The binder covers a patch of an IS200/IS605 family transposase from Bacteroidota, made of an exposed strand edge and the helices and loops around it. It is a 74-residue minibinder that lays its first strand along that edge and brings a helix up alongside. All structures here are model-generated, and all binding effects are predicted from them, not measured.

Target sequence: MANTYTQMYVHILFAVSKKECLIKAEWKEEMQRYMAGIIRNKGHRLVAIKAMPDHVHLLINFHTTQSISDLVKDIKGSTSKWINEQGFIQSRFSWQSGYGAFSCDASKPEKEIKYIETQEEYHRDKTVREEYIEILKREAVAYDEAYLFEDVV

Starting binder: DDDDKNIRVRIAMLGEDATDPNEPITQRFIVKGTNKKTGKTKTIKLEITALPKGNIFLEIDKKMRKVFKKLLAQ

Backbone model:
């Protein structure tokens, strides 16, 4: 029986190098499918994905011993190579070094899924760090509002 | 278990890309604990240098829950 299996959801985000808006509507869905394939092939479950022009959000349920850092390396490495091989853009595509990751409540992934799926409504010019800080603030505030609110004031 | 379930832990990581699975990487974390009964919170910054193995969020959650239990008691 596999007992190393956990119910941890991790929200991951990373950006295109130099914050360039290189991910175009014409091929972003194909890229998202490519990333989903990488993640599934590594034994994880992709719960949600959203590519913005300059960054990507992933919600992943981790099922293996692969580290978050190693998975991100695999996704970035394989995807950048694939993008360049397809010729989608004239310049060389690369990802910015580093990434953000945020833990999610395994019992309530729906709010995080909705947040990821509605990204176009909220920003076009935020950095990975700025987005990450906003996620931290919103999750804490939203979670508190759902439970106990009256004594906070 | 009683005080444990009243503590919420949220973890945010500024991750470094792994280059060699046999070399340690340094990762930085912002960990927020909340006592759900009182609304008290505490934020702790961590920097951990370790081999890139497993889901470090699970390890941090377990350890920091104990810490927040003490810091956010009453």
């Amino acid at each position: 029986m596999a007992n190393t299996y956990t119910q941890m959801y991790v929200h991951i985000l990373f950006a295109v190098s130099k914050k360039e808006c290189l991910i175009k509507a014409e091929w972003k869905e194909e890229m998202q499918r490519y990333m989903a394939g990488i993640i599934r092939n590594k034994g994880h479950r992709l719960v949600a994905i959203k590519a913005m022009p300059d960054h990507v959000h992933l919600l992943i349920n981790f099922h293996t011993t692969q580290s978050i850092s190693d998975l991100v390396k695999d996704i970035k490495g394989s995807t950048s190579k694939w993008i360049n091989e397809q010729g989608f853009i004239q310049s060389r595509f690369s990802w910015q070094s580093g990434y953000g990751a945020f833990s999610c409540d395994a019992s309530k992934p729906e709010k995080e899924i909705k947040y990821i799926e509605t990204q176009e409504e909220y920003h076009r010019d935020k950095t990975v760090r700025e987005e990450y800080i906003e996620i931290l603030k919103r999750e804490a505030v939203a979670y508190d509002e759902a439970y106990l609110f009256e004594d906070v004031v | 278990d009683d005080d444990d379930k009243n503590i919420r832990v949220r973890i945010a990581m500024l991750g470094e890309d792994a280059t060699d699975p046999n070399e340690p990487i340094t990762q930085r974390f912002i960990v927020k604990g909340t006592n759900k009964k009182t609304g008290k919170t505490k934020t702790i910054k961590l920097e951990i240098t370790a081999l890139p193995k497993g889901n470090i969020f699970l390890e941090i959650d377990k350890k920091m829950r104990k810490v927040f239990k003490k810091l956010l008691a009453q």

Every substitution is made in the binder, on the running best.

## Trial 1: Position 64

Does changing methionine 64 to leucine make the binder less effective?

Prediction: No, about equally effective. Neither side chain at this position in the second helix makes steady contact with the target. The starting design remains the running best.

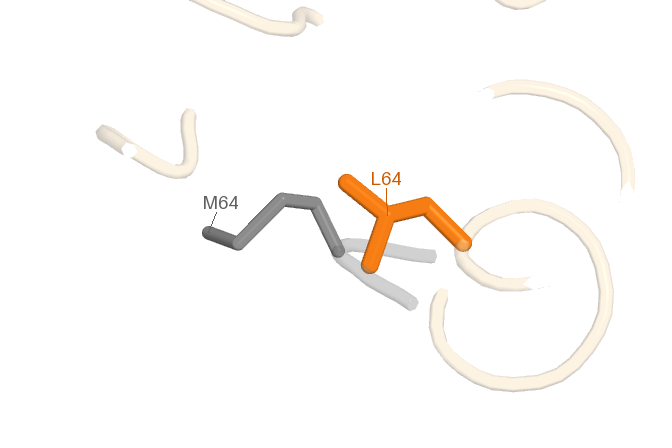
Methionine 64 to leucine, with the old side chain gray and the new orange; target residues, blue in close-ups, are too distant to appear. Here and below, any dashes link polar atoms that lie close in one sampled model; the text follows the consensus of the predictions, so the two can differ.

## Trial 2: Positions 15 and 16

Is binding lower or higher after changing glycine 15 to valine and glutamate 16 to leucine?

Prediction: Far lower. Gly15, on the first strand, pairs backbones with target Tyr99, and the backbone of loop residue Glu16 hydrogen-bonds to target Ser69. The variant cannot be placed reliably. Branched valine may crowd the pairing, though either substitution could be responsible.

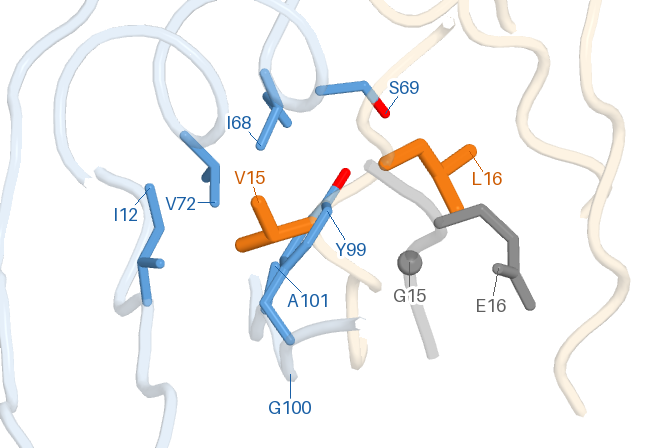
Glycine 15 to valine and glutamate 16 to leucine, laid onto the earlier pose near target Ile68, Ser69 and Tyr99.

## Trial 3: Position 8

Would you expect arginine 8 to tyrosine to destabilise the complex?

Prediction: No, stability likely stays the same. Early in the first strand, arginine only grazes target Tyr143, while tyrosine rests against target Asp105. An aromatic ring probably gains little from that charged neighbour.

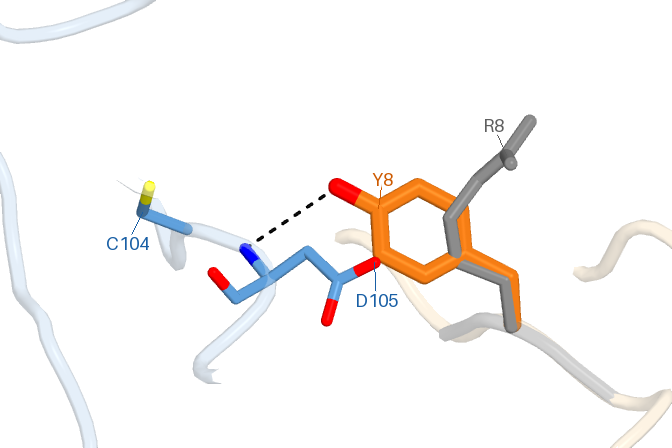
Arginine 8 to tyrosine, beside target Cys104 and Asp105.

## Trial 4: Positions 8 and 53

What is your verdict on arginine 8 to tryptophan with lysine 53 to threonine: help, hindrance or neither?

Prediction: A hindrance. Tryptophan also lies against target Asp105, and loop position 53 only brushes target Ser67 before and after. The binder even gains packing with target Tyr143 and Tyr147, so the contacts do not explain the loss.

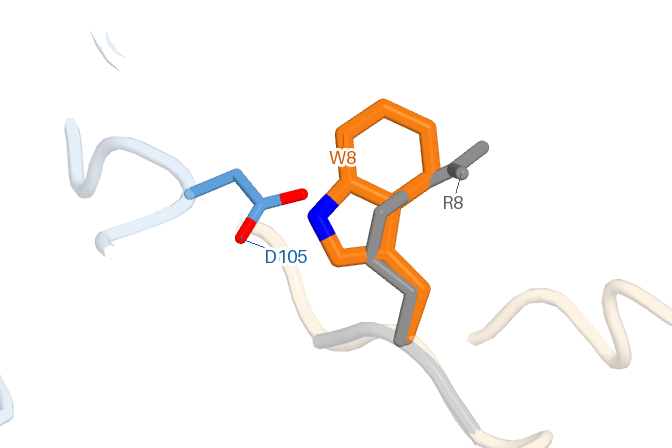
Arginine 8 to tryptophan, beside target Asp105.

## Trial 5: Positions 52 and 55

Rank proline 52 to lysine plus asparagine 55 to isoleucine against the running best: which binds more strongly?

Prediction: The running best. In this loop, the backbone of Pro52 hydrogen-bonds to target Ser67, whereas lysine holds no steady contact. Position 55 stays marginal, and the pose shifts, bringing binder Ile56 against target Thr65. The pair may disturb the loop's shape.

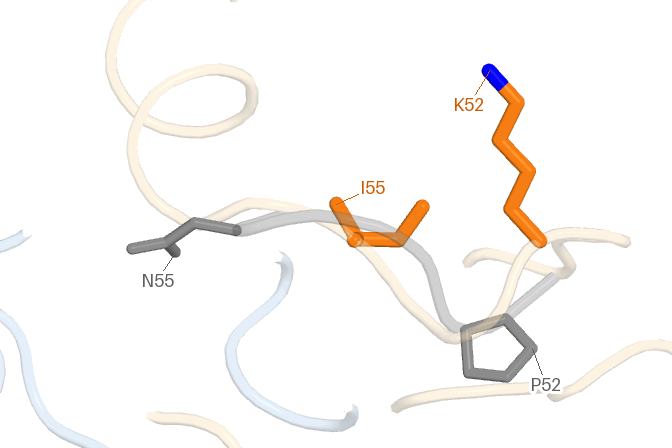
Proline 52 to lysine and asparagine 55 to isoleucine, with no target residue near enough to draw.

## Trial 6: Position 15

Can you tell whether glycine 15 to alanine damages the interface?

Prediction: No, it likely benefits binding. Alanine keeps the backbone bond to target Tyr99 and adds packing against it. A methyl group plausibly fills a small space while steadying the strand.

The pose shifts too: binder Ala18 reaches target Lys73 and binder Lys32 bonds to the backbone of target Ala140, while binder Met13 and Gln27 give up some contacts. This variant becomes the running best.

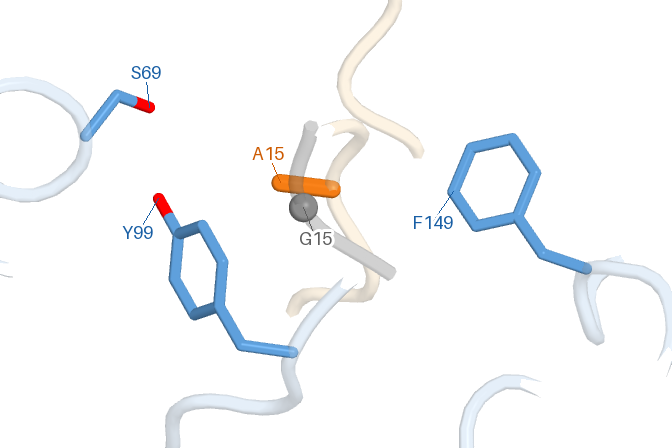
Glycine 15 to alanine, with target Ser69, Tyr99 and Phe149.

## Trial 7: Positions 12 and 15

Does changing both alanine 12 and alanine 15 to tyrosine make the binder less effective?

Prediction: Yes, much less effective. These strand alanines sit against target Phe102 and Tyr99, respectively. With tyrosines, no dependable pose emerges, probably because one or both rings lack room.

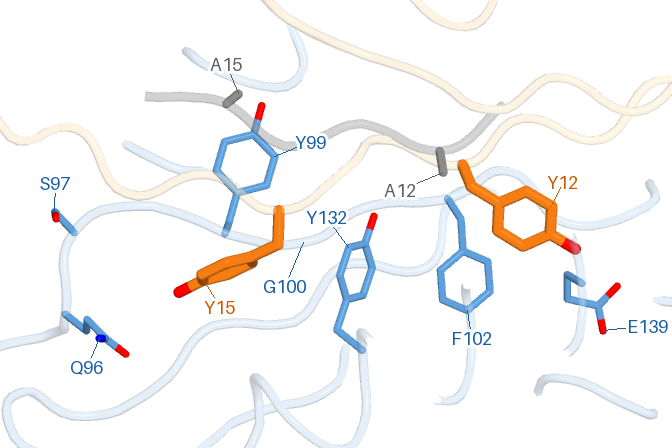
Alanines 12 and 15 to tyrosine, with target Tyr99, Phe102 and Tyr132.

## Trial 8: Position 12

Is binding lower or higher after alanine 12 to valine?

Prediction: Lower. Valine keeps the contact with target Phe102 and also reaches target Leu136. Touching more does not guarantee fitting better: the site seems too snug for a branched side chain.

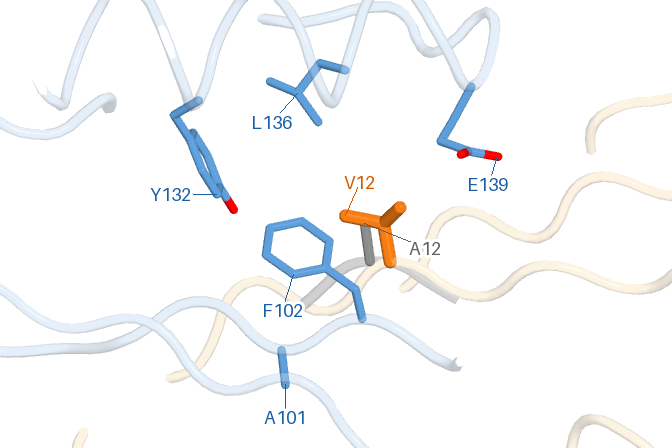
Alanine 12 to valine, near target Phe102, Tyr132 and Leu136.

## Trial 9: Position 1

Would you expect aspartate 1 to tryptophan to destabilise the complex?

Prediction: Yes, severely. The terminal aspartate has no steady target contact, yet the variant yields no trustworthy pose. The contacts offer no explanation.

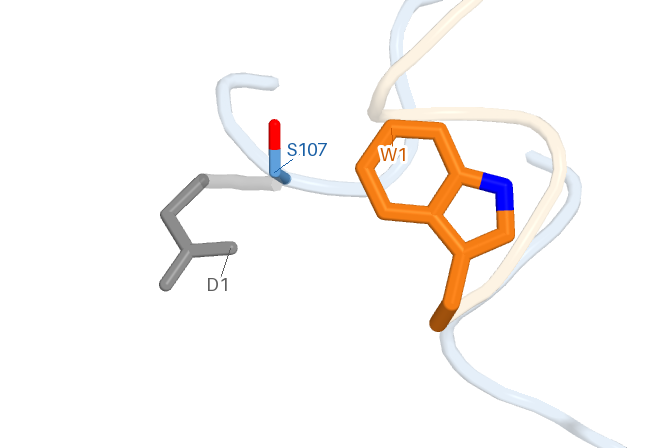
Aspartate 1 to tryptophan, laid onto the earlier pose near target Ser107.

## Trial 10: Positions 28 and 52

Is arginine 28 to lysine with proline 52 to aspartate a help, a hindrance or neither?

Prediction: Neither, really. On the second strand, lysine loses arginine's packing against target Tyr147. Aspartate hydrogen-bonds to target Ser67, which proline only skims in the running best. The effects may cancel, or both may be small.

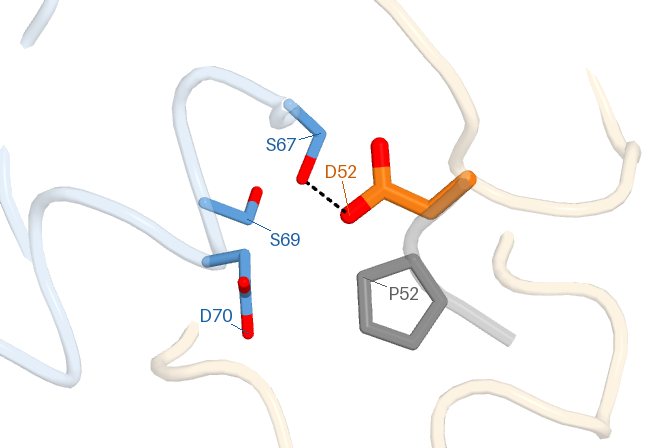
Proline 52 to aspartate, near target Ser67, Ser69 and Asp70.

## Trial 11: Position 15

Which binds more strongly, the running best or a variant changing alanine 15 to glutamate?

Prediction: The running best, by far. Glutamate keeps both the backbone bond and the packing with target Tyr99, but binder Gln27 loses its hydrogen bond to target Ser69. New contacts from binder Gly54 and Asn55 do not compensate. A long, charged side chain is probably costly to bury here.

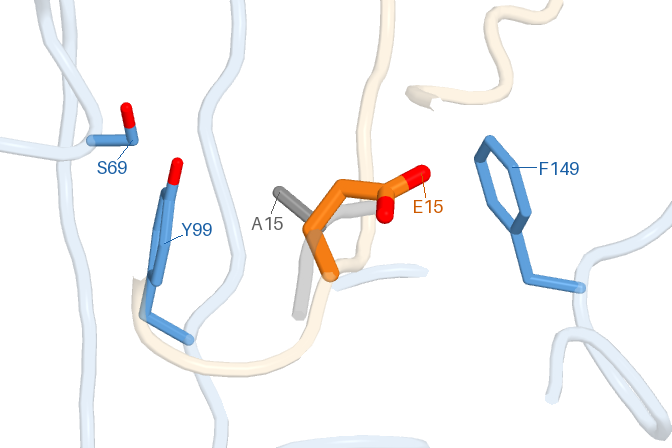
Alanine 15 to glutamate, with target Ser69, Tyr99 and Phe149.

## Trial 12: Positions 10 and 15

Does arginine 10 to glutamine, together with alanine 15 to arginine, damage the interface?

Prediction: Yes, binding likely suffers greatly. Strand residue Arg10 forms salt bridges with target Asp105 and Glu139, while glutamine offers only a hydrogen bond to the latter.

Arg15 presses against target Ser69 and Tyr99 but loses the backbone pairing, and binder Asp17 and Ala18 lose contacts nearby. Crowding at 15 is a plausible cause, though it is not tested separately.

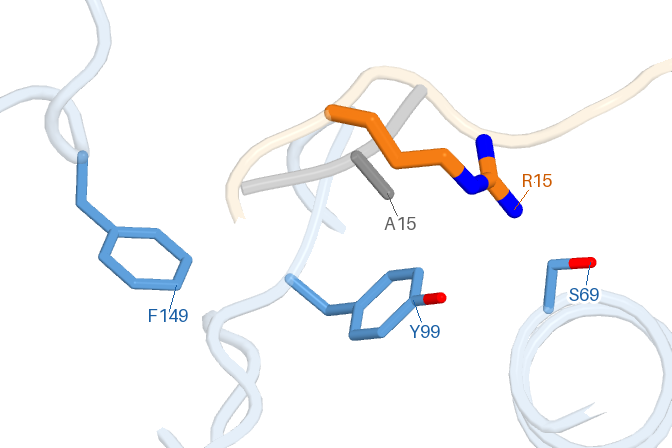
Alanine 15 to arginine, with target Ser69, Tyr99 and Phe149.

## Trial 13: Position 10

Does arginine 10 to valine make the binder less effective?

Prediction: No, about equally effective. Valine gives up the salt bridges and simply leans on target Glu139, while binder Arg8 now pairs with that glutamate, perhaps compensating. This tolerance adds to the suspicion on Arg15 in the previous trial.

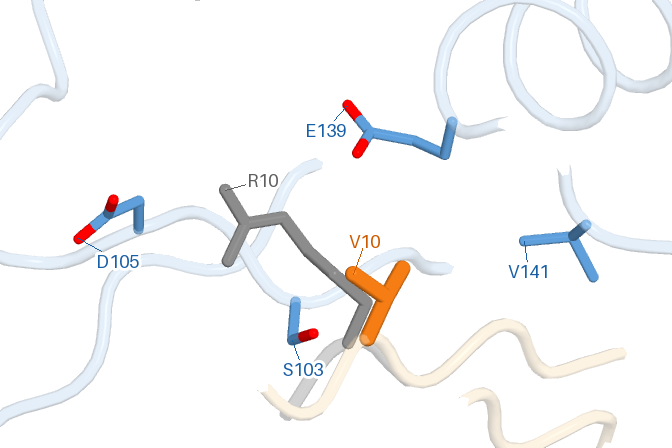
Arginine 10 to valine, near target Asp105 and Glu139.

## Trial 14: Positions 23 and 64

Is binding lower or higher after glutamate 23 to lysine and methionine 64 to leucine?

Prediction: Higher. Neither loop position 23 nor helix position 64 steadily touches the target, before or after. Elsewhere, binder Leu58 gains target Thr6 and binder Ala18 loses target Lys73, which hardly explains the improvement.

Leu64 alone was neutral in the starting design, hinting at the charge reversal, but Lys23 is never tested alone. Both substitutions enter the running best.

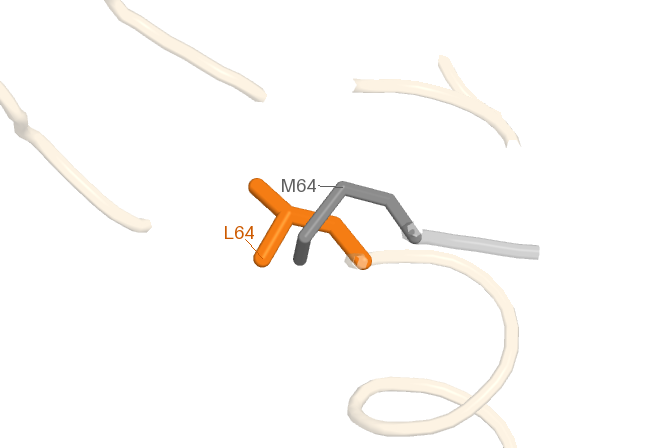
Methionine 64 to leucine, with no target residue within drawing range.

## Trial 15: Position 16

Would you expect glutamate 16 to serine to destabilise the complex?

Prediction: Yes, it is likely destabilised. Both residues only graze target Gly98 and Tyr99, and the binder gains packing against target Tyr147 and Lys73. The contacts leave this loss unexplained.

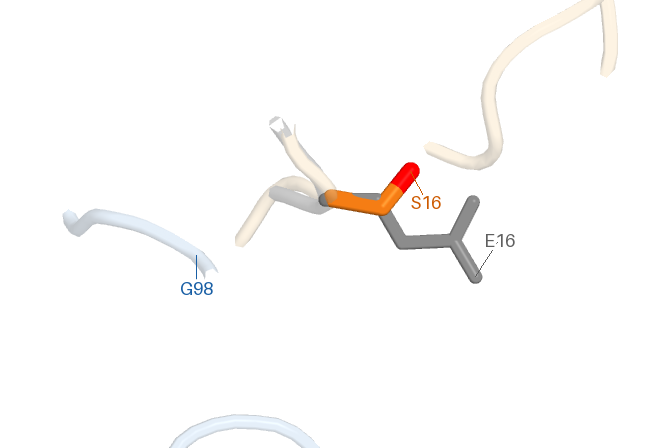
Glutamate 16 to serine, beside target Gly98.

## Trial 16: Position 54

How would you judge glycine 54 to aspartate: help, hindrance or neither?

Prediction: Neither. Glycine lightly touches target Gln66, Ser67 and Ile68, and aspartate only Ser67. Despite small gains elsewhere, including a backbone bond from binder Pro52 to that serine, this loop position seems peripheral.

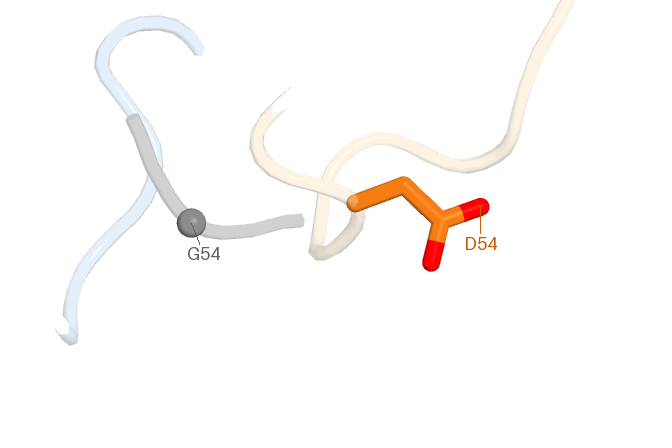
Glycine 54 to aspartate, with no target residue close enough to show.

## Trial 17: Position 58

Rank leucine 58 to phenylalanine against the running best: which binds more strongly?

Prediction: Neither; they look equivalent. From the second helix, both side chains lie against target Met8, and phenylalanine trades target Thr6 for Tyr5. There appears to be room for either hydrophobic shape.

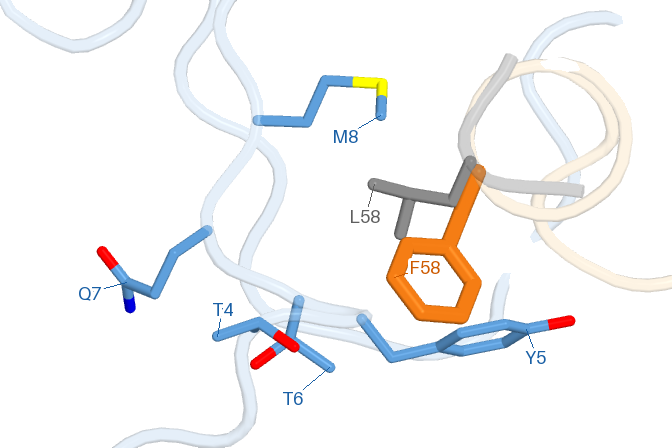
Leucine 58 to phenylalanine, with target Tyr5, Thr6 and Met8.

## What the target wants

The best design comes from trial 14 and carries glycine 15 to alanine, glutamate 23 to lysine and methionine 64 to leucine. It is predicted to bind far better than the start, with a confidently modelled interface.

Final binder: DDDDKNIRVRIAMLAEDATDPNKPITQRFIVKGTNKKTGKTKTIKLEITALPKGNIFLEIDKKLRKVFKKLLAQ

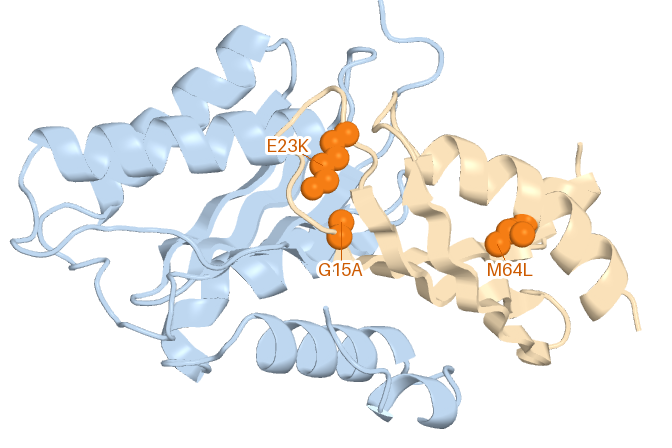
The final complex, with the target pale blue, the binder pale orange and the substituted side chains as orange spheres.

The modelled interface rests on strand pairing: binder Ile11, Met13 and Ala15 bond to the backbones of target Ser103, Ala101 and Tyr99. Binder Phe57 covers a hydrophobic patch including target Met8, Val10, Ile68 and Phe102, and binder Leu14 meets target Tyr132 and Val152. Polar support comes from binder Asp17 with target Lys76 and binder Gln27 with target Ser69. Of these binder positions, only 15 was varied.

The predictions favor small side chains where the strands lie close, with alanine at binder positions 12 and 15. They also favor keeping Asp1 and Glu16 and adopting Lys23 with Leu64, for reasons the contacts do not reveal. Position 10 accepts arginine or valine, and 58 accepts leucine or phenylalanine. Above all, they favor avoiding bulk or branching at 12 and 15, and charge at 15: every variant with something larger than alanine at either position is predicted to bind worse.